Biochemist: Our starting design is a 63-residue minibinder: MTQPERNAYIVLDFTRPIRDTAEELAEHVRRGDTTSSKAAILRNFLIDLIEDFADALREIAAQ

Its target is dihydroneopterin aldolase from Rhodospirillaceae: MIGAAEMATNNTLLSKDWVLETRIKEELVSTYQVNIKNLMLEMSIGVHPYEKKQKQRVIINLEMSLEYPQSGFSDAIYRKVACYETLINEIKTIIAQGHIILVETFAEKIADLSLLDKRVLEVTVNVEKIDVFDDCDSVGATIKKIRRNKIKNS

Modelled complex:
Amino acid sequence: MIGAAEMATNNTLLSKDWVLETRIKEELVSTYQVNIKNLMLEMSIGVHPYEKKQKQRVIINLEMSLEYPQSGFSDAIYRKVACYETLINEIKTIIAQGHIILVETFAEKIADLSLLDKRVLEVTVNVEKIDVFDDCDSVGATIKKIRRNKIKNS
Amino acid sequence: MTQPERNAYIVLDFTRPIRDTAEELAEHVRRGDTTSSKAAILRNFLIDLIEDFADALREIAAQ
Repeated sequence: MIGAAEMATNNTLLSKDWVLETRIKEELVSTYQVNIKNLMLEMSIGVHPYEKKQKQRVIINLEMSLEYPQSGFSDAIYRKVACYETLINEIKTIIAQGHIILVETFAEKIADLSLLDKRVLEVTVNVEKIDVFDDCDSVGATIKKIRRNKIKNS
Repeated sequence: MTQPERNAYIVLDFTRPIRDTAEELAEHVRRGDTTSSKAAILRNFLIDLIEDFADALREIAAQ
């Protein structure tokens, strides 16, 4: 806690505007979402031995929720917050490292990379294999990770 | 919110993630990891933040 511990001190106005803004933001959490939609890549993936011998197409969808900045949005700050280019390039690097057995672990790797940006509060990654069955459009998995405050040591 | 107050928040909106990203990247570098996907993303994210911060500082200075 502590809170309060009285912050020791709240008897006087310590930087009033800053303290008030912090409290208001902590009580009101606004979020916005940034997305990568329908990223199609060819990769070596799957549990079956024949899948190691040929690439197949996957479609990746990524949704990230971020907390509003204290300053509000500006053109310079928020177009680059999600680092789309960097994240897409690292996905391609993962694919190039070799065969991946499970769509679930691939989606989890993508989610973990997305959360390296500490402004991301939660991420949802969907990976669909679209070349597996004639009878359906795709099969795949969705992984969702939510950042939780692990105050003490994290 | 006044413009000086907004400018102060702009600075804080950059300096906090810059510090957090740099600290995590430093842990990777200390272990000899400069080439993993995690290290690469942290590095490029940090570079983007620093470049955007410099632009924001120039804009504030021009006001």

How does the binder sit?

Structural biologist: Every structure and binding effect here is computed, not measured. Two binder helices make contact. The first runs from the target loop residues Pro69, Gln70, Ser71 and Ile77 across to Lys118 and Arg119. The second lies against the target's helical Thr86, Glu90, Leu113 and Leu116, and reaches its loop residues Lys80, Cys83 and Asp117. Each mutant carries swaps in the binder and is compared with the reference, the best design so far.

Biochemist: Assess whether p.Phe45Tyr damages binding.

Structural biologist: It doesn't; predicted binding is stable. Either ring on the second helix rests against the target's Cys83 and Asp117, and the added hydroxyl finds no hydrogen-bond partner there. The reference keeps Phe45.

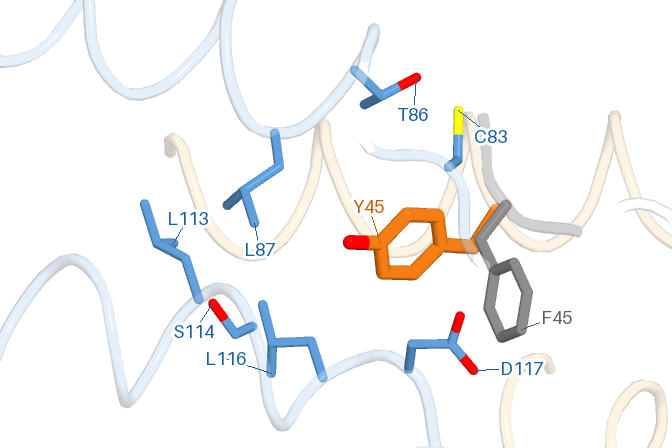
The p.Phe45Tyr swap near target Cys83 and Asp117, with the old side chain gray, the new one orange and target residues blue. In every panel, a dashed line is a polar contact in that particular model; the text follows the consensus of the predictions, so the two can differ.

Biochemist: Is binding enhanced in the p.Ile41Tyr/p.Phe45Glu mutant?

Structural biologist: No, it is predicted to diminish. Binder Ile41 lies against target Glu90, Leu113 and Leu116, one helical turn from Phe45. Neither replacement can be placed reliably. Adding a hydroxyl and a charge to this largely hydrophobic binder face may be costly, but I can't separate their effects.

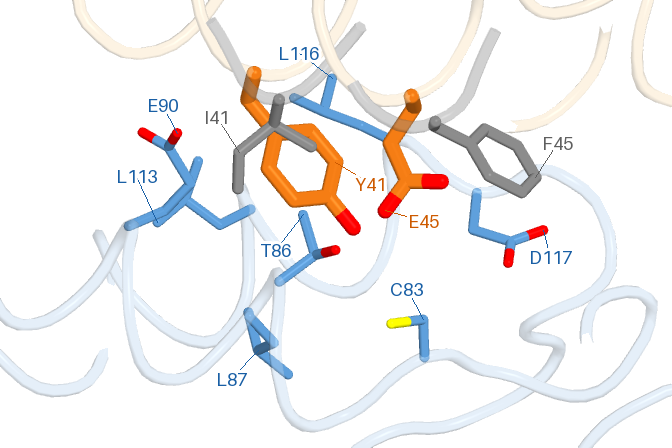
The p.Ile41Tyr/p.Phe45Glu swaps with target Cys83, Glu90, Leu113, Leu116 and Asp117.

Biochemist: How does p.Asn44Gln fare against the reference?

Structural biologist: About equally, by prediction. Both amides reach from the second helix to target Thr86, so the extra methylene seems to add little. Asn44 stays.

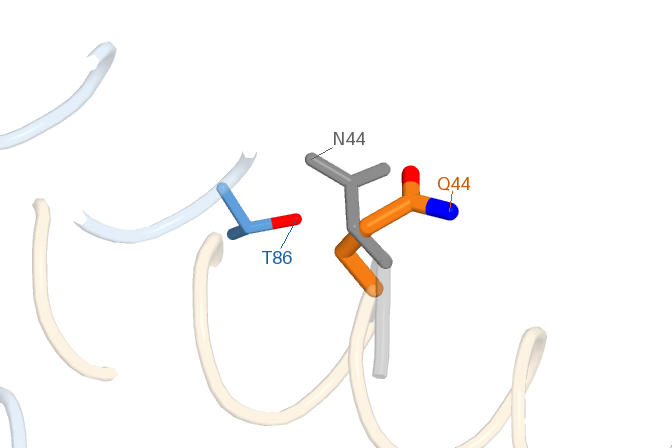
The p.Asn44Gln swap beside target Thr86.

Biochemist: Does p.Tyr9Leu strengthen or weaken the complex?

Structural biologist: It does neither in the model. Leucine on the first helix covers target Gln70 and Ser71 as tyrosine does, though binder Phe45 loses touch with target Cys83. The aromatic ring looks dispensable, but with no gain, Tyr9 remains.

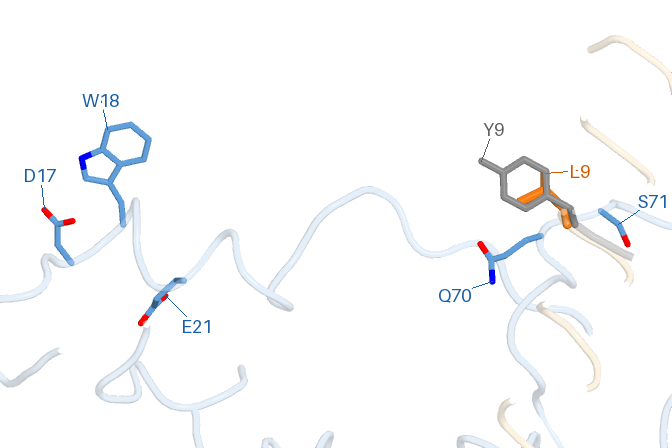
The p.Tyr9Leu swap near target Gln70 and Ser71.

Biochemist: Weaker or stronger: the binder with p.Phe14Tyr/p.Lys38His?

Structural biologist: Neither, as computed. On the first helix, Phe14 leans on target Ile77, whereas tyrosine hydrogen-bonds to that residue's backbone. On the second, histidine preserves lysine's contact with target Leu116. It may be an even trade, and neither swap is kept.

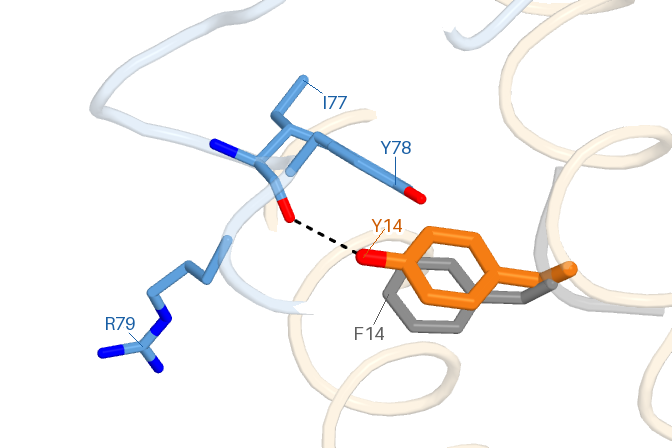
The p.Phe14Tyr swap with target Ile77, Tyr78 and Arg79.

Biochemist: I wonder whether p.Arg6Thr/p.Asp13Thr makes this a weaker binder.

Structural biologist: Yes, it is predicted to be weaker. Both original residues hold the same target loop from the first helix. Arg6 hydrogen-bonds to the backbone of target Ser71. Asp13 nestles against target Pro69 and Gln70, bonding to the backbone of Gln70 and Ser71 and to the serine side chain. The threonines' positions are uncertain, but short, branched side chains probably cannot reproduce that network.

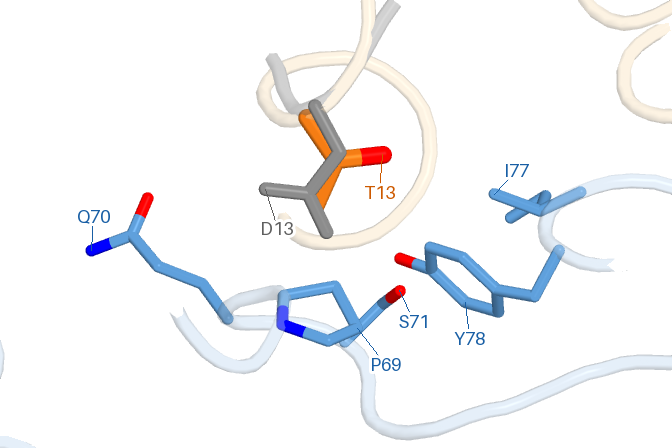
The p.Asp13Thr swap, with the mutant laid onto the earlier design's pose, near target Pro69, Gln70 and Ser71.

Biochemist: Assess whether p.Asn44Tyr harms binding.

Structural biologist: It doesn't; computed binding holds steady. Asparagine touches target Thr86, while tyrosine has no dependable placement, so I can't say what replaces that contact. The position seems tolerant, and the reference is unchanged.

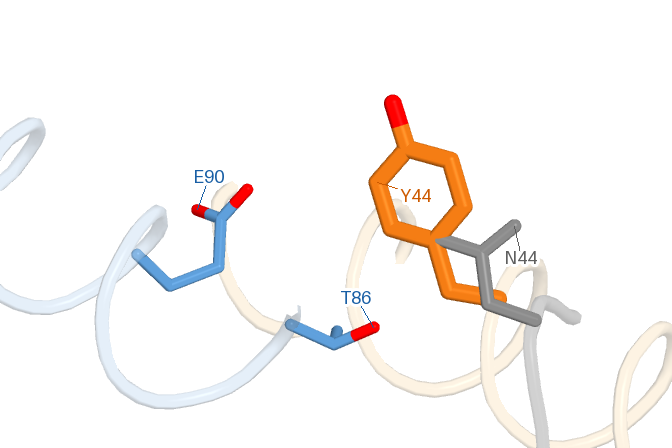
The p.Asn44Tyr swap near target Thr86 and Glu90.

Biochemist: Is binding enhanced by p.Arg6Ser?

Structural biologist: No, it is essentially unaltered in the prediction, and Arg6 stays. Serine's placement is unclear, but arginine's hydrogen bond to the target Ser71 backbone appears expendable. That points to losing Asp13 as the likelier problem in the double threonine mutant, although no mutant changes it alone.

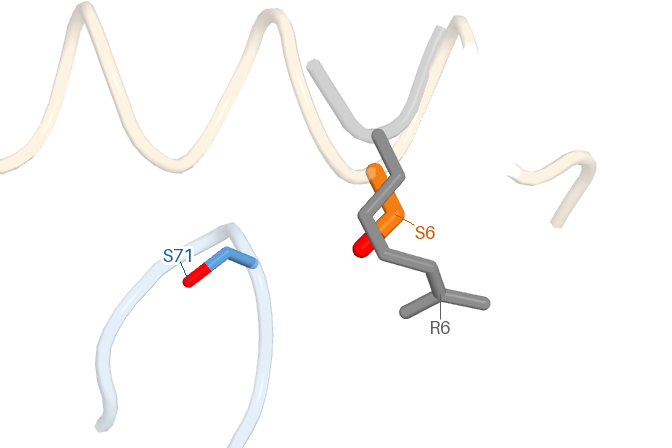
The p.Arg6Ser swap beside target Ser71.

Biochemist: Could you describe how p.Glu24Gln compares with the reference?

Structural biologist: It is predicted to fare better. Glutamate on the first helix forms a salt bridge with target Lys118; glutamine instead hydrogen-bonds to the backbone of target Leu116. An amide can donate a hydrogen bond where a carboxylate cannot, which may suit this spot. The binder also shifts: its Asp48 gains a hydrogen bond to target Thr86, and its Ile10 leaves target Ile77. The benefit could therefore lie partly in the new seating. This mutant becomes the reference.

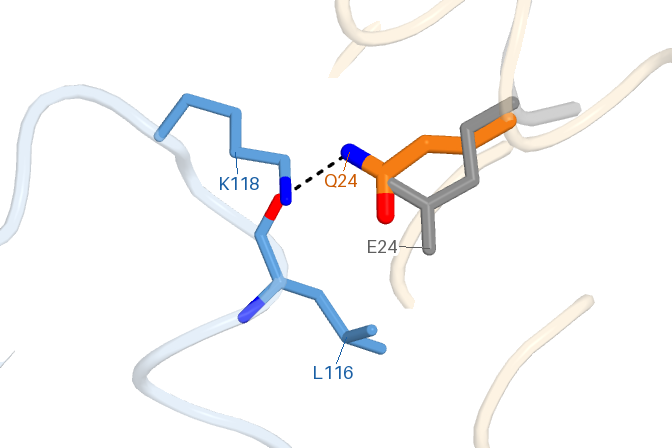
The p.Glu24Gln swap with target Leu116 and Lys118.

Biochemist: Does p.Ile10Leu/p.Arg16Pro strengthen or weaken the complex?

Structural biologist: It weakens the modelled complex. Leu10 retains isoleucine's contact with target Ser71 and adds target Tyr78. Arg16 only grazes target Gln70 in this reference, and proline makes no lasting contact. Those changes hardly explain the loss. Proline lacks a backbone amide hydrogen and may disrupt the first helix, though its effect isn't isolated.

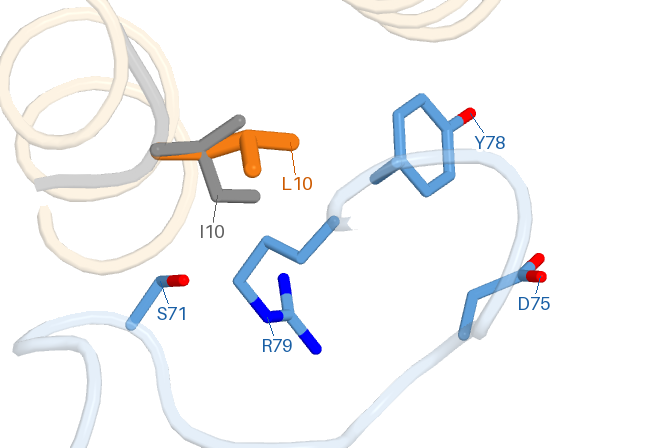
The p.Ile10Leu swap near target Ser71 and Tyr78.

Biochemist: Weaker or stronger with p.Lys38Leu?

Structural biologist: Weaker, by prediction. Leucine still meets target Leu116, but its neighbors rearrange. Binder Ser37 loses its packing against target Glu90, and binder Ile41 lets go of target Thr86 and Leu87. Meanwhile Ser37 gains a hydrogen bond to target Gln97, and binder Ile10 regains target Ile77. Those gains apparently fail to offset a less snug second helix.

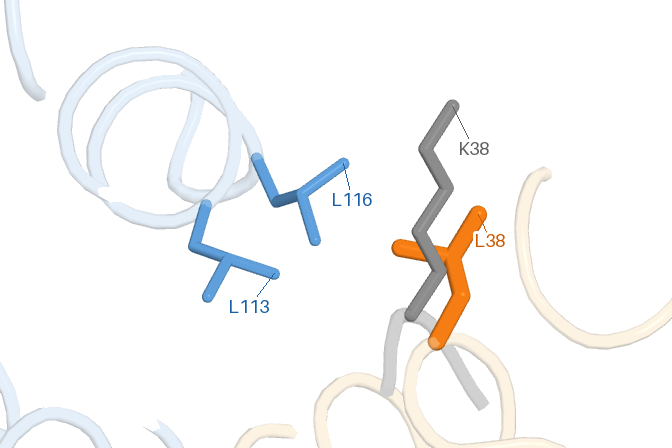
The p.Lys38Leu swap beside target Leu113 and Leu116.

Biochemist: Might you tell me if p.Asp52Phe makes a weaker binder?

Structural biologist: Not weaker, just equivalent in the model. Asp52, on the second helix, now only brushes target Tyr78 and Arg79. Phenylalanine settles against target Lys80, and binder Ile10 recovers target Ile77. The added contact brings no evident advantage, so Asp52 stays.

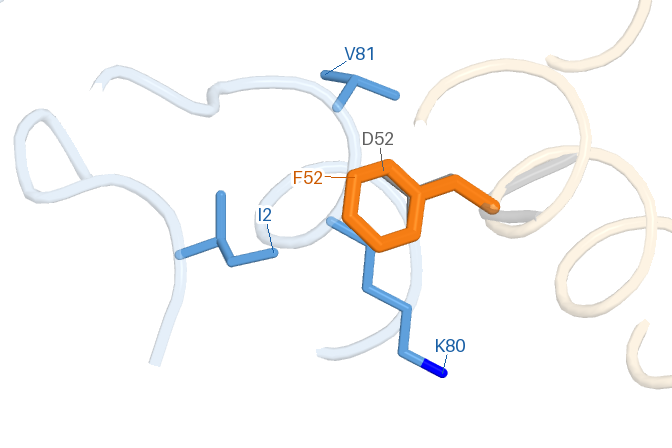
The p.Asp52Phe swap, with the old binder laid onto the new pose, near target Ile2, Lys80 and Val81.

Biochemist: Assess whether p.Lys38Asn/p.Asp52Glu damages binding.

Structural biologist: It does; predicted binding suffers. Asn38 keeps the contact with target Leu116, and the longer Glu52 reaches target Lys80. Binder Gln24 takes over from Asp20 against target Lys118, while binder Asp48 picks up target Cys83. These contacts offer no clear cause. The leucine result makes position 38 a suspect, yet histidine is tolerated there alongside Tyr14, so lysine isn't strictly required.

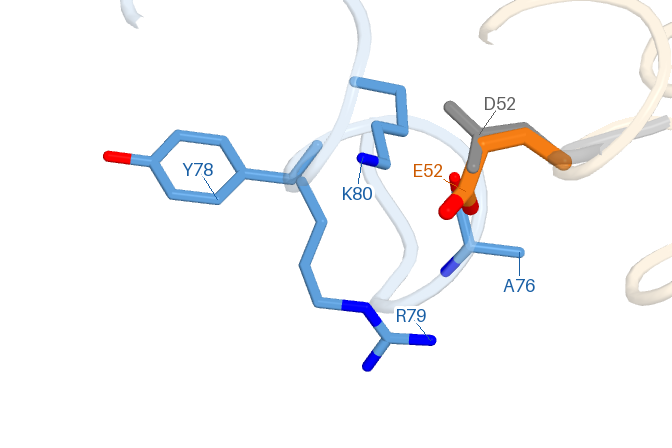
The p.Asp52Glu swap with target Tyr78, Arg79 and Lys80.

Biochemist: Is binding enhanced by p.Ser37Gln/p.Leu49Thr?

Structural biologist: No, it is predicted to be greatly diminished. Binder Ser37 hydrogen-bonds to target Glu90 and fits against both it and Leu113, while binder Leu49 just skims target Arg119. Neither new side chain can be located with confidence. Glutamine may be too large for serine's niche, and threonine may destabilize the second helix; either or both could be responsible.

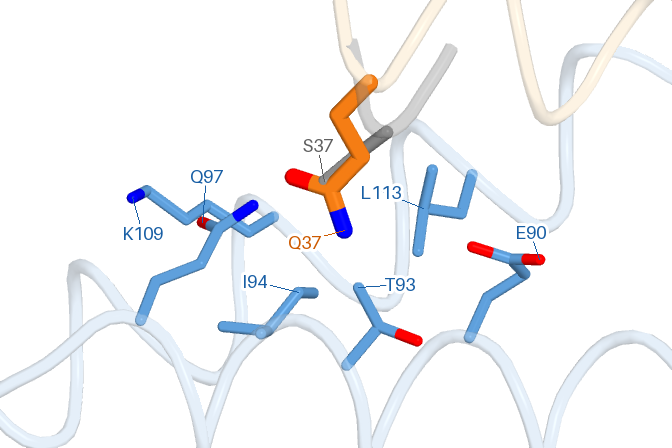
The p.Ser37Gln swap among target Glu90, Ile94 and Leu113.

Biochemist: Briefly, how does p.Ala40Arg fare against the reference?

Structural biologist: It fares better in the prediction. Alanine on the second helix scarcely reaches target Glu90, whereas arginine forms a salt bridge with it. A long, positive side chain plausibly makes use of an acid that a methyl group cannot engage. Arg40 joins Gln24 in the reference.

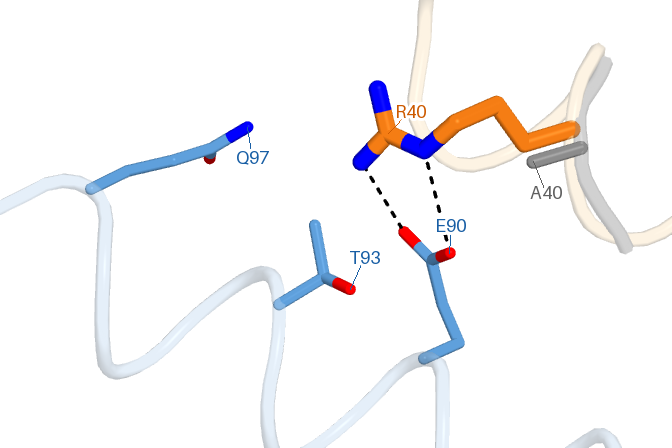
The p.Ala40Arg swap near target Glu90, Thr93 and Gln97.

Biochemist: Does p.Ile41Phe/p.Asp48Met strengthen or weaken the complex?

Structural biologist: It strengthens the computed complex. Phe41 keeps isoleucine's contacts with target Thr86, Leu87, Glu90, Leu113 and Leu116, and extends to Cys83. Met48 gives up aspartate's contact with target Ala82 and hydrogen bond to target Thr86, which it only brushes. Elsewhere, binder Phe14 gains target Tyr78, binder Ser37 trades target Leu113 for Ile94, and binder Phe45 leaves target Thr86. The larger ring may fill this mostly hydrophobic patch better, but removing the charge at 48 could also help. Both swaps enter the reference, and neither can claim sole credit.

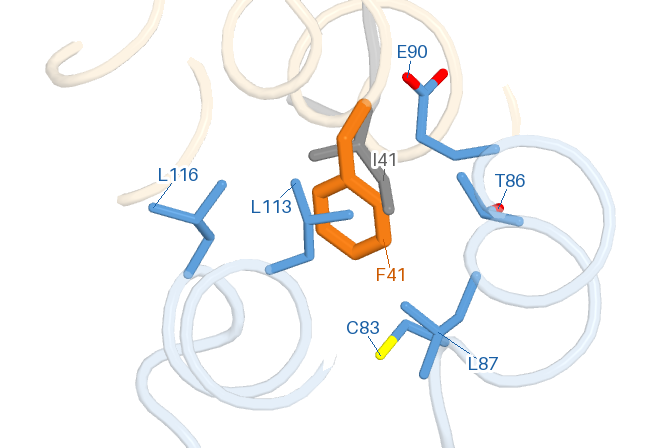
The p.Ile41Phe swap among target Cys83, Thr86, Leu87, Glu90, Leu113 and Leu116.

Biochemist: Weaker or stronger: the binder with p.Leu49Tyr?

Structural biologist: Weaker, as modelled. Leucine makes only glancing contact with target Arg119, while tyrosine lies against it and forms a hydrogen bond. However, binder Phe14 loses target Tyr78. Accommodating the bulkier residue may cost more than the new bond returns, and Leu49 stays.

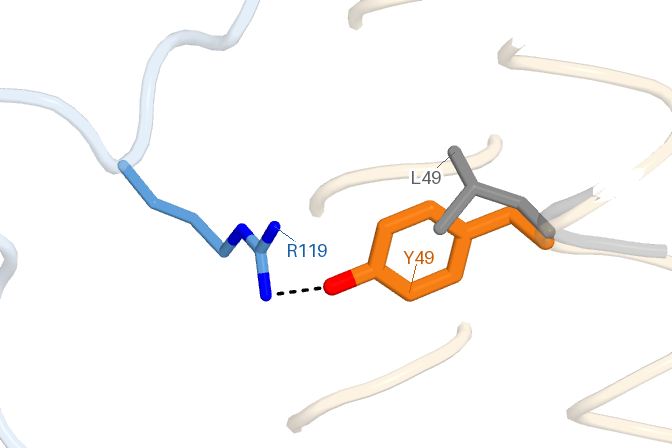
The p.Leu49Tyr swap beside target Arg119.

Biochemist: Which design comes out best overall?

Structural biologist: The one carrying p.Glu24Gln/p.Ala40Arg/p.Ile41Phe/p.Asp48Met. It is predicted to bind far better than the start, and its interface is modelled with confidence. Its sequence is: MTQPERNAYIVLDFTRPIRDTAEQLAEHVRRGDTTSSKARFLRNFLIMLIEDFADALREIAAQ

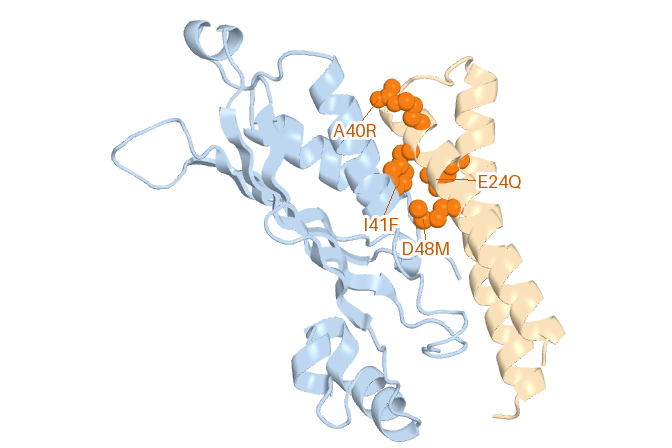
The whole final complex, with the target pale blue, the binder pale orange and the side chains of p.Glu24Gln/p.Ala40Arg/p.Ile41Phe/p.Asp48Met as orange spheres.

Biochemist: So what does this target want from a binder?

Structural biologist: The predictions favor a hydrophobic center with polar anchors around it. On the binder's second helix, that means Phe41, Leu42 and Phe45 covering the target patch around Cys83, Leu87, Leu113 and Leu116, with Met48 accompanying Phe41. Beside them, small Ser37 and positive Arg40 both engage target Glu90. On the first helix, they favor Asp13 bonding to the target's Gln70 and Ser71 loop, and a neutral amide at 24 for the target Leu116 backbone. Binder positions 6, 9, 44 and 52 look more forgiving.

They disfavor leucine at 38 and tyrosine at 49, despite the new contacts each brings. Less certainly, because these swaps come in pairs, they argue against tyrosine at 41 with an acid at 45, threonine at 13, proline within the first helix, asparagine at 38, and glutamine at 37 with threonine at 49.